Interviewer: The target is a tyrosine specific protein phosphatases domain-containing protein from a Chloroflexota bacterium: MTALPHNQSFWVVPDRFLAGNYPGDKTEASAREKLGPILASDVHVFIDLTEERELKPYAHLLPEGVRHLRFPIRDVSVPNDISEMSSILDCIDAEIERENLVYLHCWGGHGRTGTVVGCWLRRHGLGAEDAIDRLQTLWQQNVKSTWGGEYASTPQTTRQSDYIRSWSEPPR

The starting minibinder is: SRALAEFDAMTPDEQAARLMELMRRLPPFRKFAAKLSDEELREQAKSFGPDSIDYFFREYEKSQ

A model of the two together, with the target as the first chain:
């Protein structure tokens, strides 16, 4: 198995699609330390699920050529419109096709991030329960999966896991 | 919370020590922490960002 850049992340597709927590921090020095391992993995694009102003920005710390794309989802929620999820999945798939490395994140790498990964698994051929089960298997890479309580599984809420189960591509 | 505000005022070494204490004591973390040496747990604590720290202090508040 490909080594993780950091233990608060998990590979969805080795070397192409990494999911994890918010890679910034309170200070620029500490944000650079957290970004370091991700940047050392030659990430091409950060897909940021947080709302504008939710967290301290880190995009200005990224080297030239590394992109930051925001697809905001309200914390502890699902996208308002199914086309928003499809747009996120289209972005991920287009980057993978270009052989780029994507880092997908929200704040905790848990609720919103888990929801997107679950829907990505649905798009790529898994049925509802198979996607949920595979998502739990992928989640085991993340150190948070060893913590009890809310982090024992992903995503964070029943509404989010039901969203994965019920997700289907919007009409053409 | 006051506990989180006090934590934020600590030095990085003090913060790591505080997180180690919480992980060894609080039920969600005890099995994880029990598998690690003090040095290993300290390195883990230094790697945790604001999302993880928020969760530790929410669990701490539940334990009071």
């Amino acid at each position: 198995m490909t080594a993780l850049p950091h233990n608060q992340s998990f590979w969805v597709v080795p070397d192409r699609f990494l999911a994890g927590n918010y890679p910034g921090d309170k200070t620029e020095a500490s944000a650079r330390e957290k970004l370091g391992p991700i940047l050392a993995s030659d990430v091409h694009v950060f897909i940021d699920l947080t709302e504008e102003r939710e967290l301290k920005p880190y995009a200005h710390l990224l080297p030239e050529g590394v992109r930051h794309l925001r697809f905001p989802i309200r914390d502890v929620s699902v996208p308002n419109d199914i086309s928003e999820m499809s747009s996120i999945l289209d972005c991920i798939d287009a980057e993978i096709e270009r052989e780029n490395l994507v880092y997908l994140h929200c704040w905790g790498g848990h609720g919103r991030t888990g929801t997107v990964v679950g829907c990505w698994l649905r798009r790529h051929g898994l049925g509802a329960e198979d996607a949920i089960d595979r998502l739990q298997t992928l989640w085991q890479q993340n150190v948070k999966s060893t913590w009890g309580g809310e982090y024992a599984s992903t995503p964070q809420t029943t509404r989010q896991s039901d969203y994965i189960r019920s997700w289907s591509e919007p009409p053409r | 919370s006051r506990a989180l505000a006090e934590f934020d005022a600590m030095t990085p070494d003090e913060q790591a020590a505080r997180l180690m204490e919480l992980m060894r004591r609080l039920p969600p973390f005890r099995k994880f922490a029990a598998k690690l040496s003090d040095e290993e747990l300290r390195e883990q604590a230094k790697s945790f960002g604001p999302d993880s720290i928020d969760y530790f202090f929410r669990e701490y508040e539940k334990s009071q």

Designer: All structures and binding outcomes here are computed, not measured.

Interviewer: Binder Phe48, in a loop, rests against target Gln8 and Trp147, and binder Phe56 against Trp147. Should Phe48Leu + Phe56Tyr be avoided?

Designer: Yes, predicted binding drops sharply. No reliable pose emerges, and either change could be responsible.

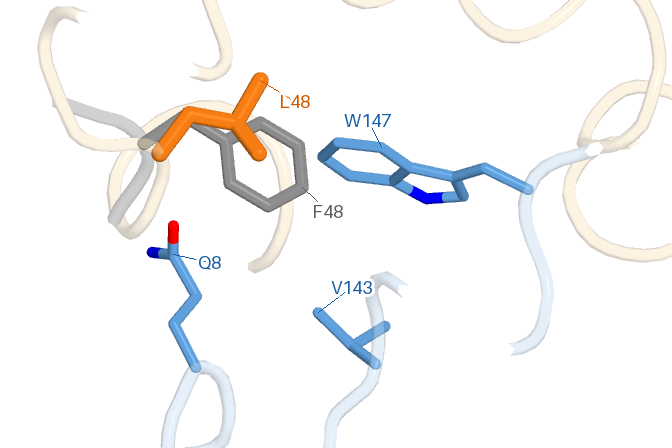
Phe48Leu overlaid on the baseline pose near target Gln8, Val143 and Trp147, with the old side chain gray, the new orange and the target blue. The close-ups each come from a single predicted structure, whose polar contacts are dashed; the description keeps to bonds found in a majority of the models.

Interviewer: Binder Gln44 hydrogen-bonds to target Asn7, while Glu61 has no steady contact. Does Gln44Asn + Phe48Leu + Glu61Asp reduce binding?

Designer: No, predicted binding holds, and the baseline stays. The shorter Asn44 still reaches Asn7. Leu48 touches target Trp147, and its backbone bonds to target Lys34, but binder Tyr55 loses its bond to target Gly148.

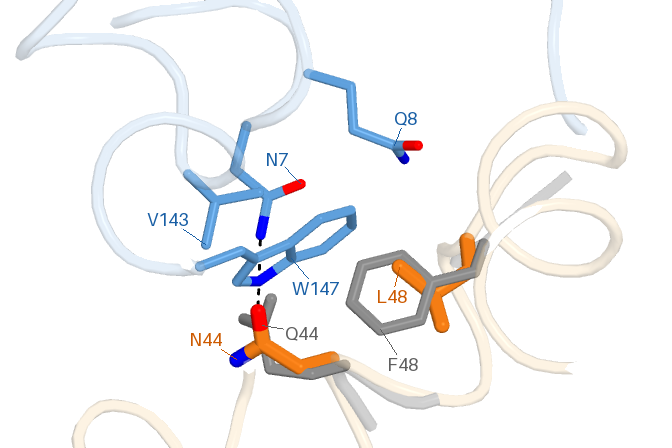
Phe48Leu and Gln44Asn near target Asn7, Gln8 and Trp147.

Interviewer: Binder Glu43 has no lasting contact. Is Glu43Ala + Phe48Leu + Phe56Tyr favourable or unfavourable?

Designer: Strongly unfavourable in the prediction, with no dependable pose. Leu48 is tolerated in another combination, so suspicion falls on Tyr56, whose hydroxyl may fit poorly.

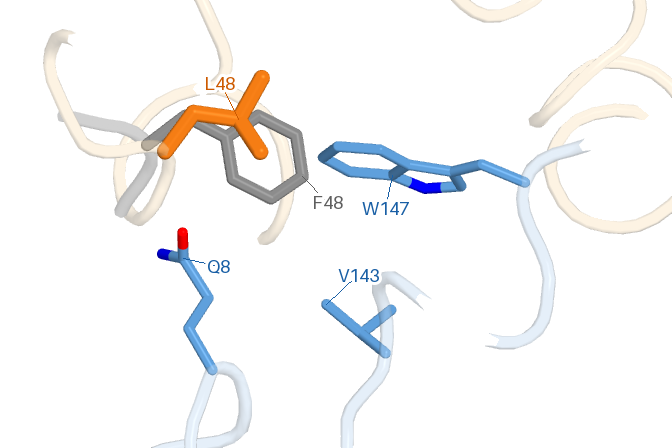
Phe48Leu overlaid on the baseline pose near target Gln8 and Trp147.

Interviewer: Binder Ile53 also lacks a steady contact. Does Gln44Asn + Phe48Leu + Ile53Val make a better binder?

Designer: Yes, a far better one as modelled, and it becomes the baseline. Asn44 and Leu48 still meet target Asn7 and Trp147. Binder Gly49 gains a backbone hydrogen bond to target Gln8, and Pro50 settles against target Asp25 and Trp107, though binder Asp54 and Tyr55 lose some contacts. Only Val53 and the retained Glu61 separate this from the neutral variant. Neither is at the interface, so the effect may be indirect.

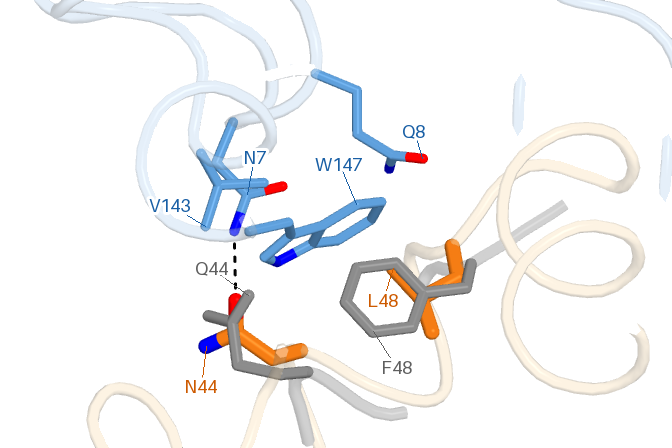
Phe48Leu and Gln44Asn near target Asn7, Gln8 and Trp147.

Interviewer: Starting from those contacts at 44 and 48, would ordering Asn44Glu + Leu48Phe give me a better binder?

Designer: No, expect a much worse one. Glu44 bonds to target Asn7, and Phe48 covers target Gln8 and Trp147, but the Gly49 bond and Pro50's contact with Trp107 disappear. The larger side chains may unseat the loop.

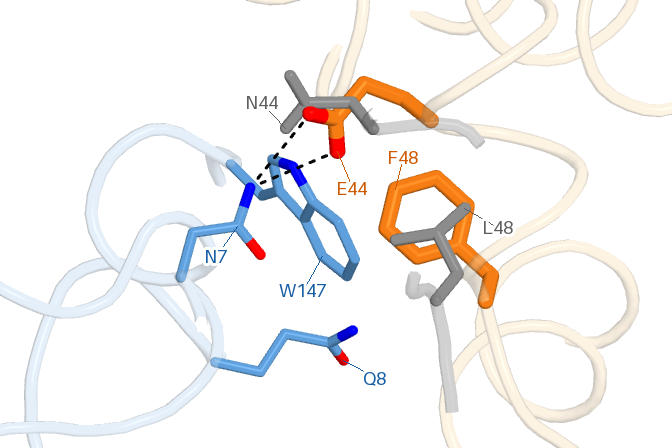
Leu48Phe and Asn44Glu near target Asn7, Gln8 and Trp147.

Interviewer: Binder Pro28 grazes target Thr146 and Trp147. Binder Asp51 hydrogen-bonds to target Asn21, nestles against Trp107 and Gly108, and forms a salt bridge with Lys144. Which way, if any, would Pro28Ser + Asn44Arg + Asp51Asn move binding?

Designer: Steeply downward in the prediction, leaving no credible pose. Neutral asparagine cannot form that salt bridge, a plausible cause, though the other changes may contribute.

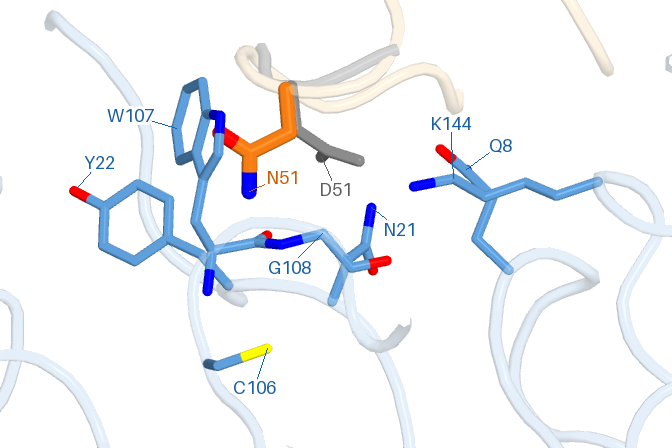
Asp51Asn overlaid on the baseline pose near target Asn21, Trp107 and Lys144.

Interviewer: Should Asn44Lys + Leu48Trp, at the contacts with target Asn7 and Trp147, be avoided?

Designer: Yes, modelled binding falls heavily, and the placement is uncertain. Tryptophan may crowd the loop, or lysine's charge may be unwelcome.

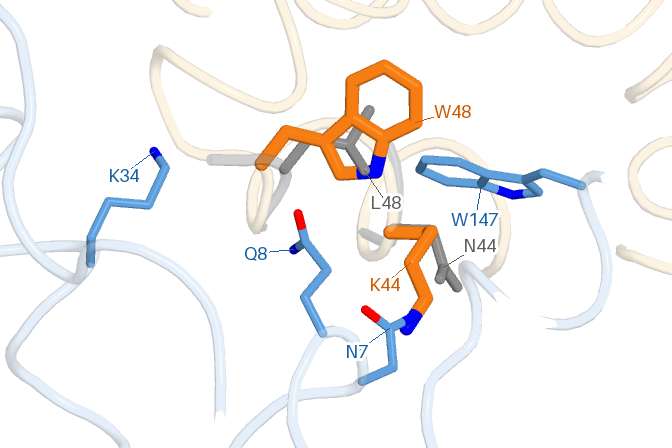
Leu48Trp and Asn44Lys overlaid on the baseline pose near target Asn7, Lys34 and Trp147.

Interviewer: Binder Arg25 has no steady contact, and Phe56 leans on target Trp147. Does Arg25Thr + Phe56Met reduce binding?

Designer: No, it increases predicted binding, and this becomes the baseline. Neither new residue touches the target consistently, so the contacts don't explain the gain. A ring at 56 does appear dispensable.

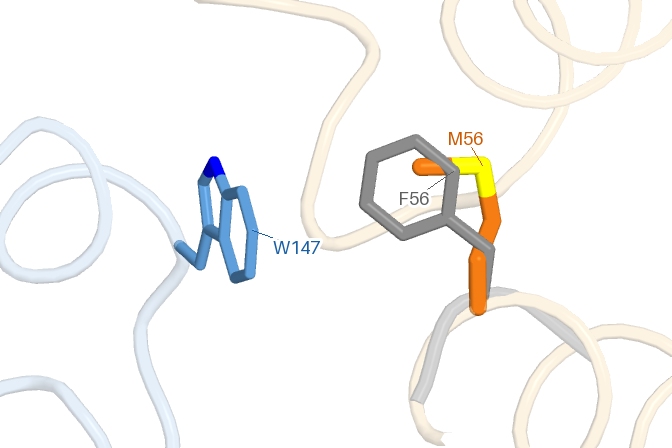
Phe56Met near target Trp147.

Interviewer: Binder Leu4 brushes target Lys26, and Asp51 pairs with target Lys144. Is Leu4Met + Asp51Ile favourable or unfavourable?

Designer: Very unfavourable, as computed, with no settled pose. Isoleucine offers neither charge nor side-chain hydrogen bonds, probably the larger problem.

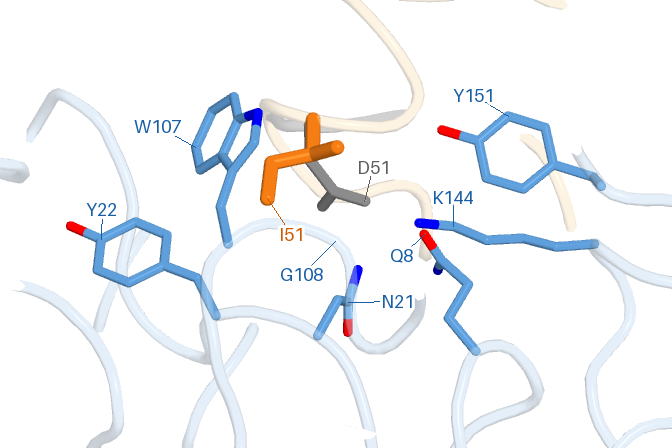
Asp51Ile overlaid on the baseline pose near target Asn21, Trp107 and Lys144.

Interviewer: Binder Asp8 forms a salt bridge with target Lys26, and Phe32 sits against target Val143. Does Asp8Asn + Phe32Met make a better binder?

Designer: No, a far worse one in the prediction, without a trustworthy pose. Losing either the charge or the broad hydrophobic ring could explain it.

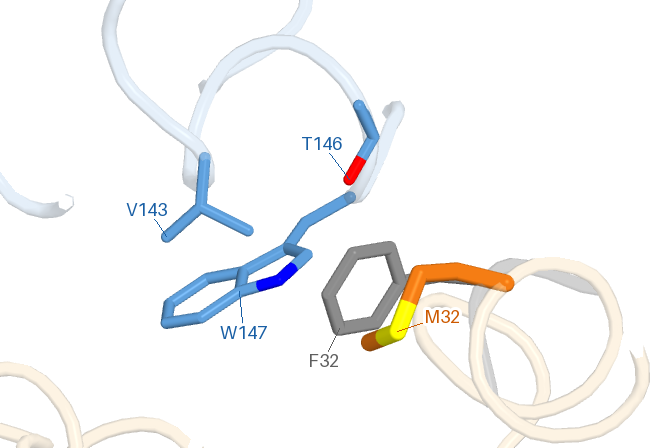
Phe32Met overlaid on the baseline pose near target Val143, Thr146 and Trp147.

Interviewer: Binder Leu48 now only skims target Gln8, Lys34 and Trp147. Ser52 hydrogen-bonds to Gln8 and touches Trp147. Would ordering Leu48Phe + Ser52Glu give me a better binder?

Designer: No, it is predicted to be much worse. Phe48 meets Trp147, and Glu52 bonds to target Asn21 and Lys144. However, binder Asp51 loses its bond to Asn21, and Gly49 its bond to Gln8. The new contacts seem to displace more useful ones.

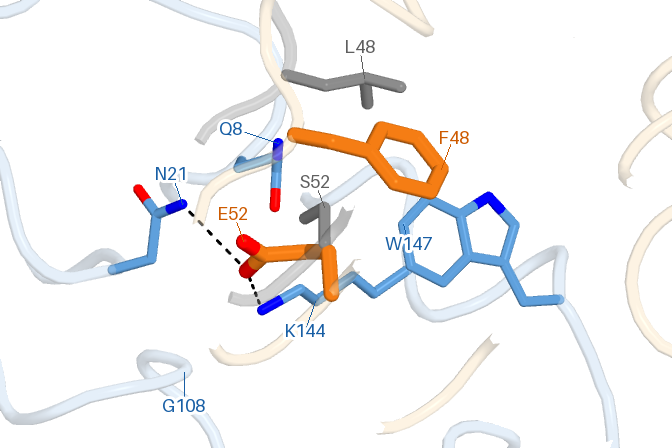
Ser52Glu and Leu48Phe near target Gln8, Asn21, Lys144 and Trp147.

Interviewer: Where would Leu48Ala + Asp51Glu take binding, given the light contacts at 48 and the salt bridge at 51?

Designer: Far downward, as modelled, with no clear pose. Glutamate keeps the charge but may be too long, and alanine may leave the loop unsupported.

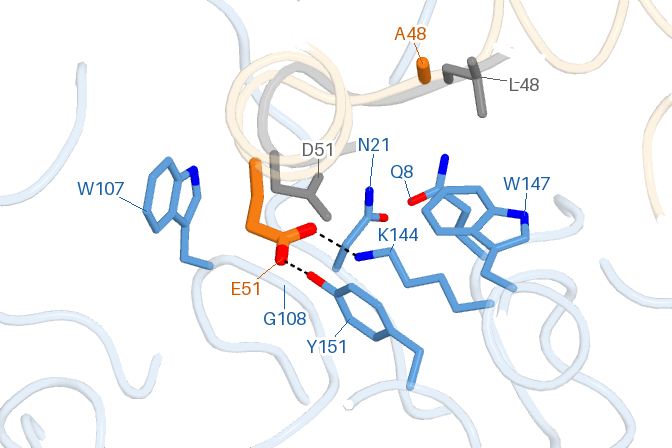
Asp51Glu and Leu48Ala near target Asn21, Lys144 and Trp147.

Interviewer: Binder Ser47 makes a backbone hydrogen bond with target Gln8. Should Ser47Thr + Leu48Ala be avoided?

Designer: Yes, predicted binding plunges, and no convincing pose remains. Alanine may again be too small, or threonine's branching may strain the backbone.

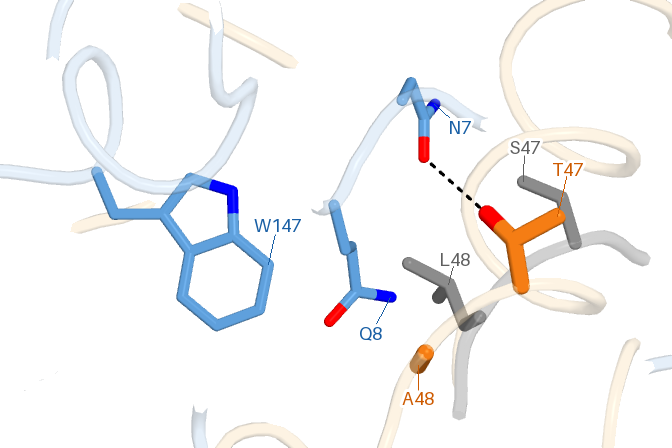
Ser47Thr and Leu48Ala near target Asn7, Gln8 and Trp147.

Interviewer: Binder Pro28 now lies against target Trp147, Asn44 grazes target Asn7 and Val143, and Tyr55 contacts target Trp147 and Tyr151. Does Pro28Ile + Asn44Gly + Tyr55Arg reduce binding?

Designer: Yes, greatly in the prediction, and the pose is unresolved. Two rings facing Trp147 are removed, and glycine may loosen its helix, so the causes can't be separated.

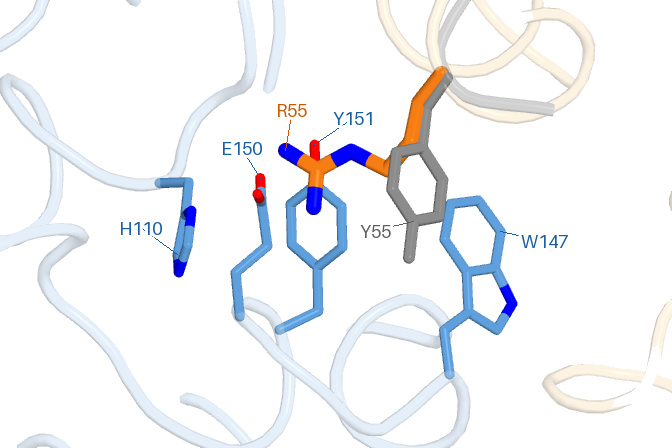
Tyr55Arg overlaid on the baseline pose near target Trp147, Glu150 and Tyr151.

Interviewer: Binder Leu4 and Asp8 meet target Lys26, and Phe29 rests on target Trp147. Is Leu4Met + Asp8Lys + Phe29Arg favourable or unfavourable?

Designer: Markedly unfavourable, as computed, with no reliable placement. Lys8 would probably repel Lys26, while Arg29 puts charge into a hydrophobic contact.

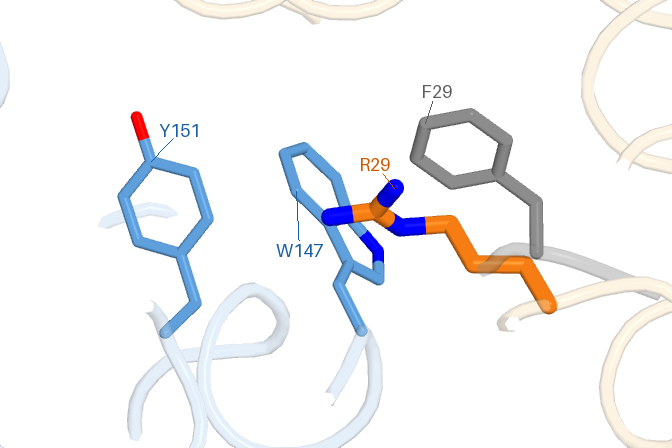
Phe29Arg overlaid on the baseline pose near target Trp147 and Tyr151.

Interviewer: Does Leu4Phe + Asp51Phe + Tyr55Phe, at the contacts with target Lys26, Lys144 and Tyr151 respectively, make a better binder?

Designer: No, the model makes it far worse and finds no firm pose. A bulky ring replacing the polar network at 51 is the likeliest cause.

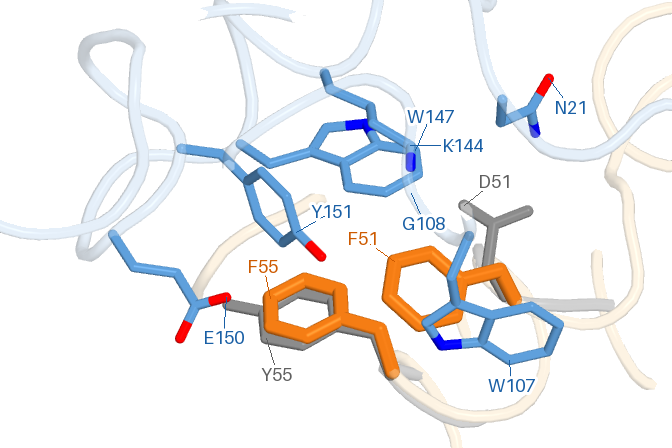
Asp51Phe and Tyr55Phe overlaid on the baseline pose near target Asn21, Lys144 and Trp147.

Interviewer: Would ordering Asp8Glu + Asn44Glu + Tyr55Phe, facing target Lys26, Asn7 and Trp147 respectively, give me a better binder?

Designer: No, expect a much worse one. Glu8 keeps the salt bridge, Glu44 bonds to Asn7, and Phe55 retains the aromatic contacts. Yet binder Gly49 loses target Gln8, and Pro50 loses target Asp25. The Gly49 bond also vanishes in the earlier Glu44 variant, hinting that this residue shifts the loop.

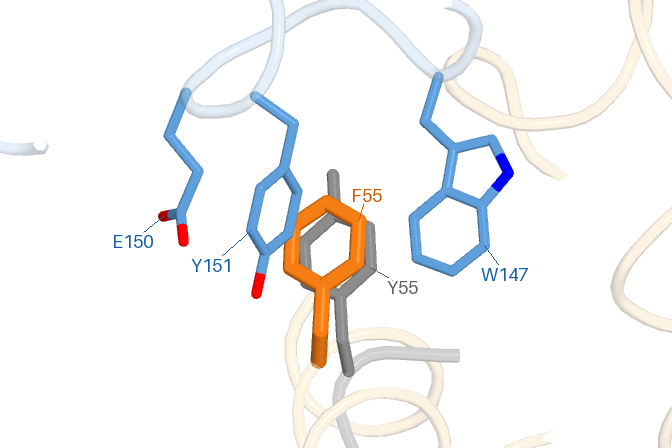
Tyr55Phe near target Trp147, Glu150 and Tyr151.

Interviewer: Binder Pro50 fits against target Tyr22, Asp25 and Trp107, beside Asp51's bonds to Asn21 and Lys144. Which way, if any, would Pro50Gln + Asp51Glu move binding?

Designer: Sharply downward in the prediction. Gln50 bonds to target Lys26, and Glu51 keeps Lys144 but loses Asn21. Binder Asp8 loses its salt bridge, and Gly49 and Ser52 their bonds to target Gln8. Longer side chains probably push the binder out of register.

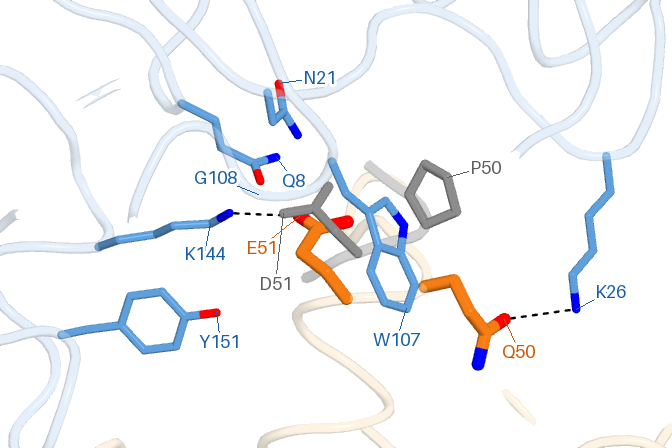
Asp51Glu and Pro50Gln near target Asn21, Lys26, Trp107 and Lys144.

Interviewer: Which design is best overall?

Designer: The one carrying Arg25Thr + Gln44Asn + Phe48Leu + Ile53Val + Phe56Met, with a confidently modelled interface and predicted binding far above the start: SRALAEFDAMTPDEQAARLMELMRTLPPFRKFAAKLSDEELRENAKSLGPDSVDYMFREYEKSQ

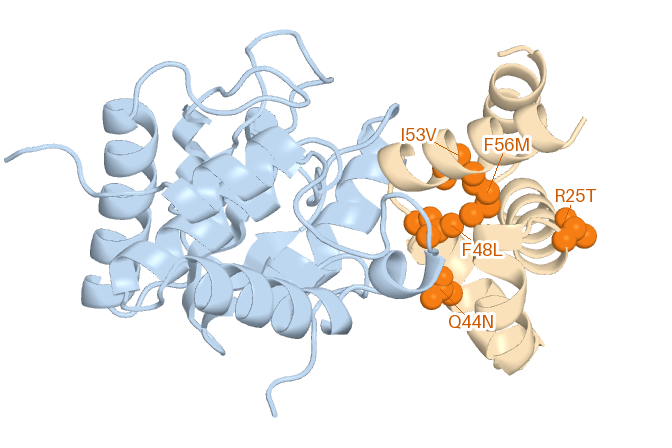
The final complex, with the target pale blue, the binder pale orange and side chains that differ from the start as orange spheres.

Interviewer: What does this target want from a binder?

Designer: The predictions favour a compact binder segment from 47 to 52. Ser47 and Gly49 make backbone hydrogen bonds with target Gln8, which the small Ser52 also bonds to. Pro50 fits against target Tyr22, Asp25 and Trp107, and the short, acidic Asp51 engages target Asn21 and Lys144.

Around that segment, they favour binder Pro28, Phe29 and Tyr55 against target Trp147, Phe32 against target Val143, and Asp8 opposite target Lys26. Asparagine at 44 and leucine at 48 suit the loop region, with Val53 and Met56 outside the steady contacts.

They argue against replacing Asp51, lengthening 50 or 52, placing charge at 44, using alanine or tryptophan at 48, or tyrosine at 56. These changes all come in combinations, so individual blame remains an inference.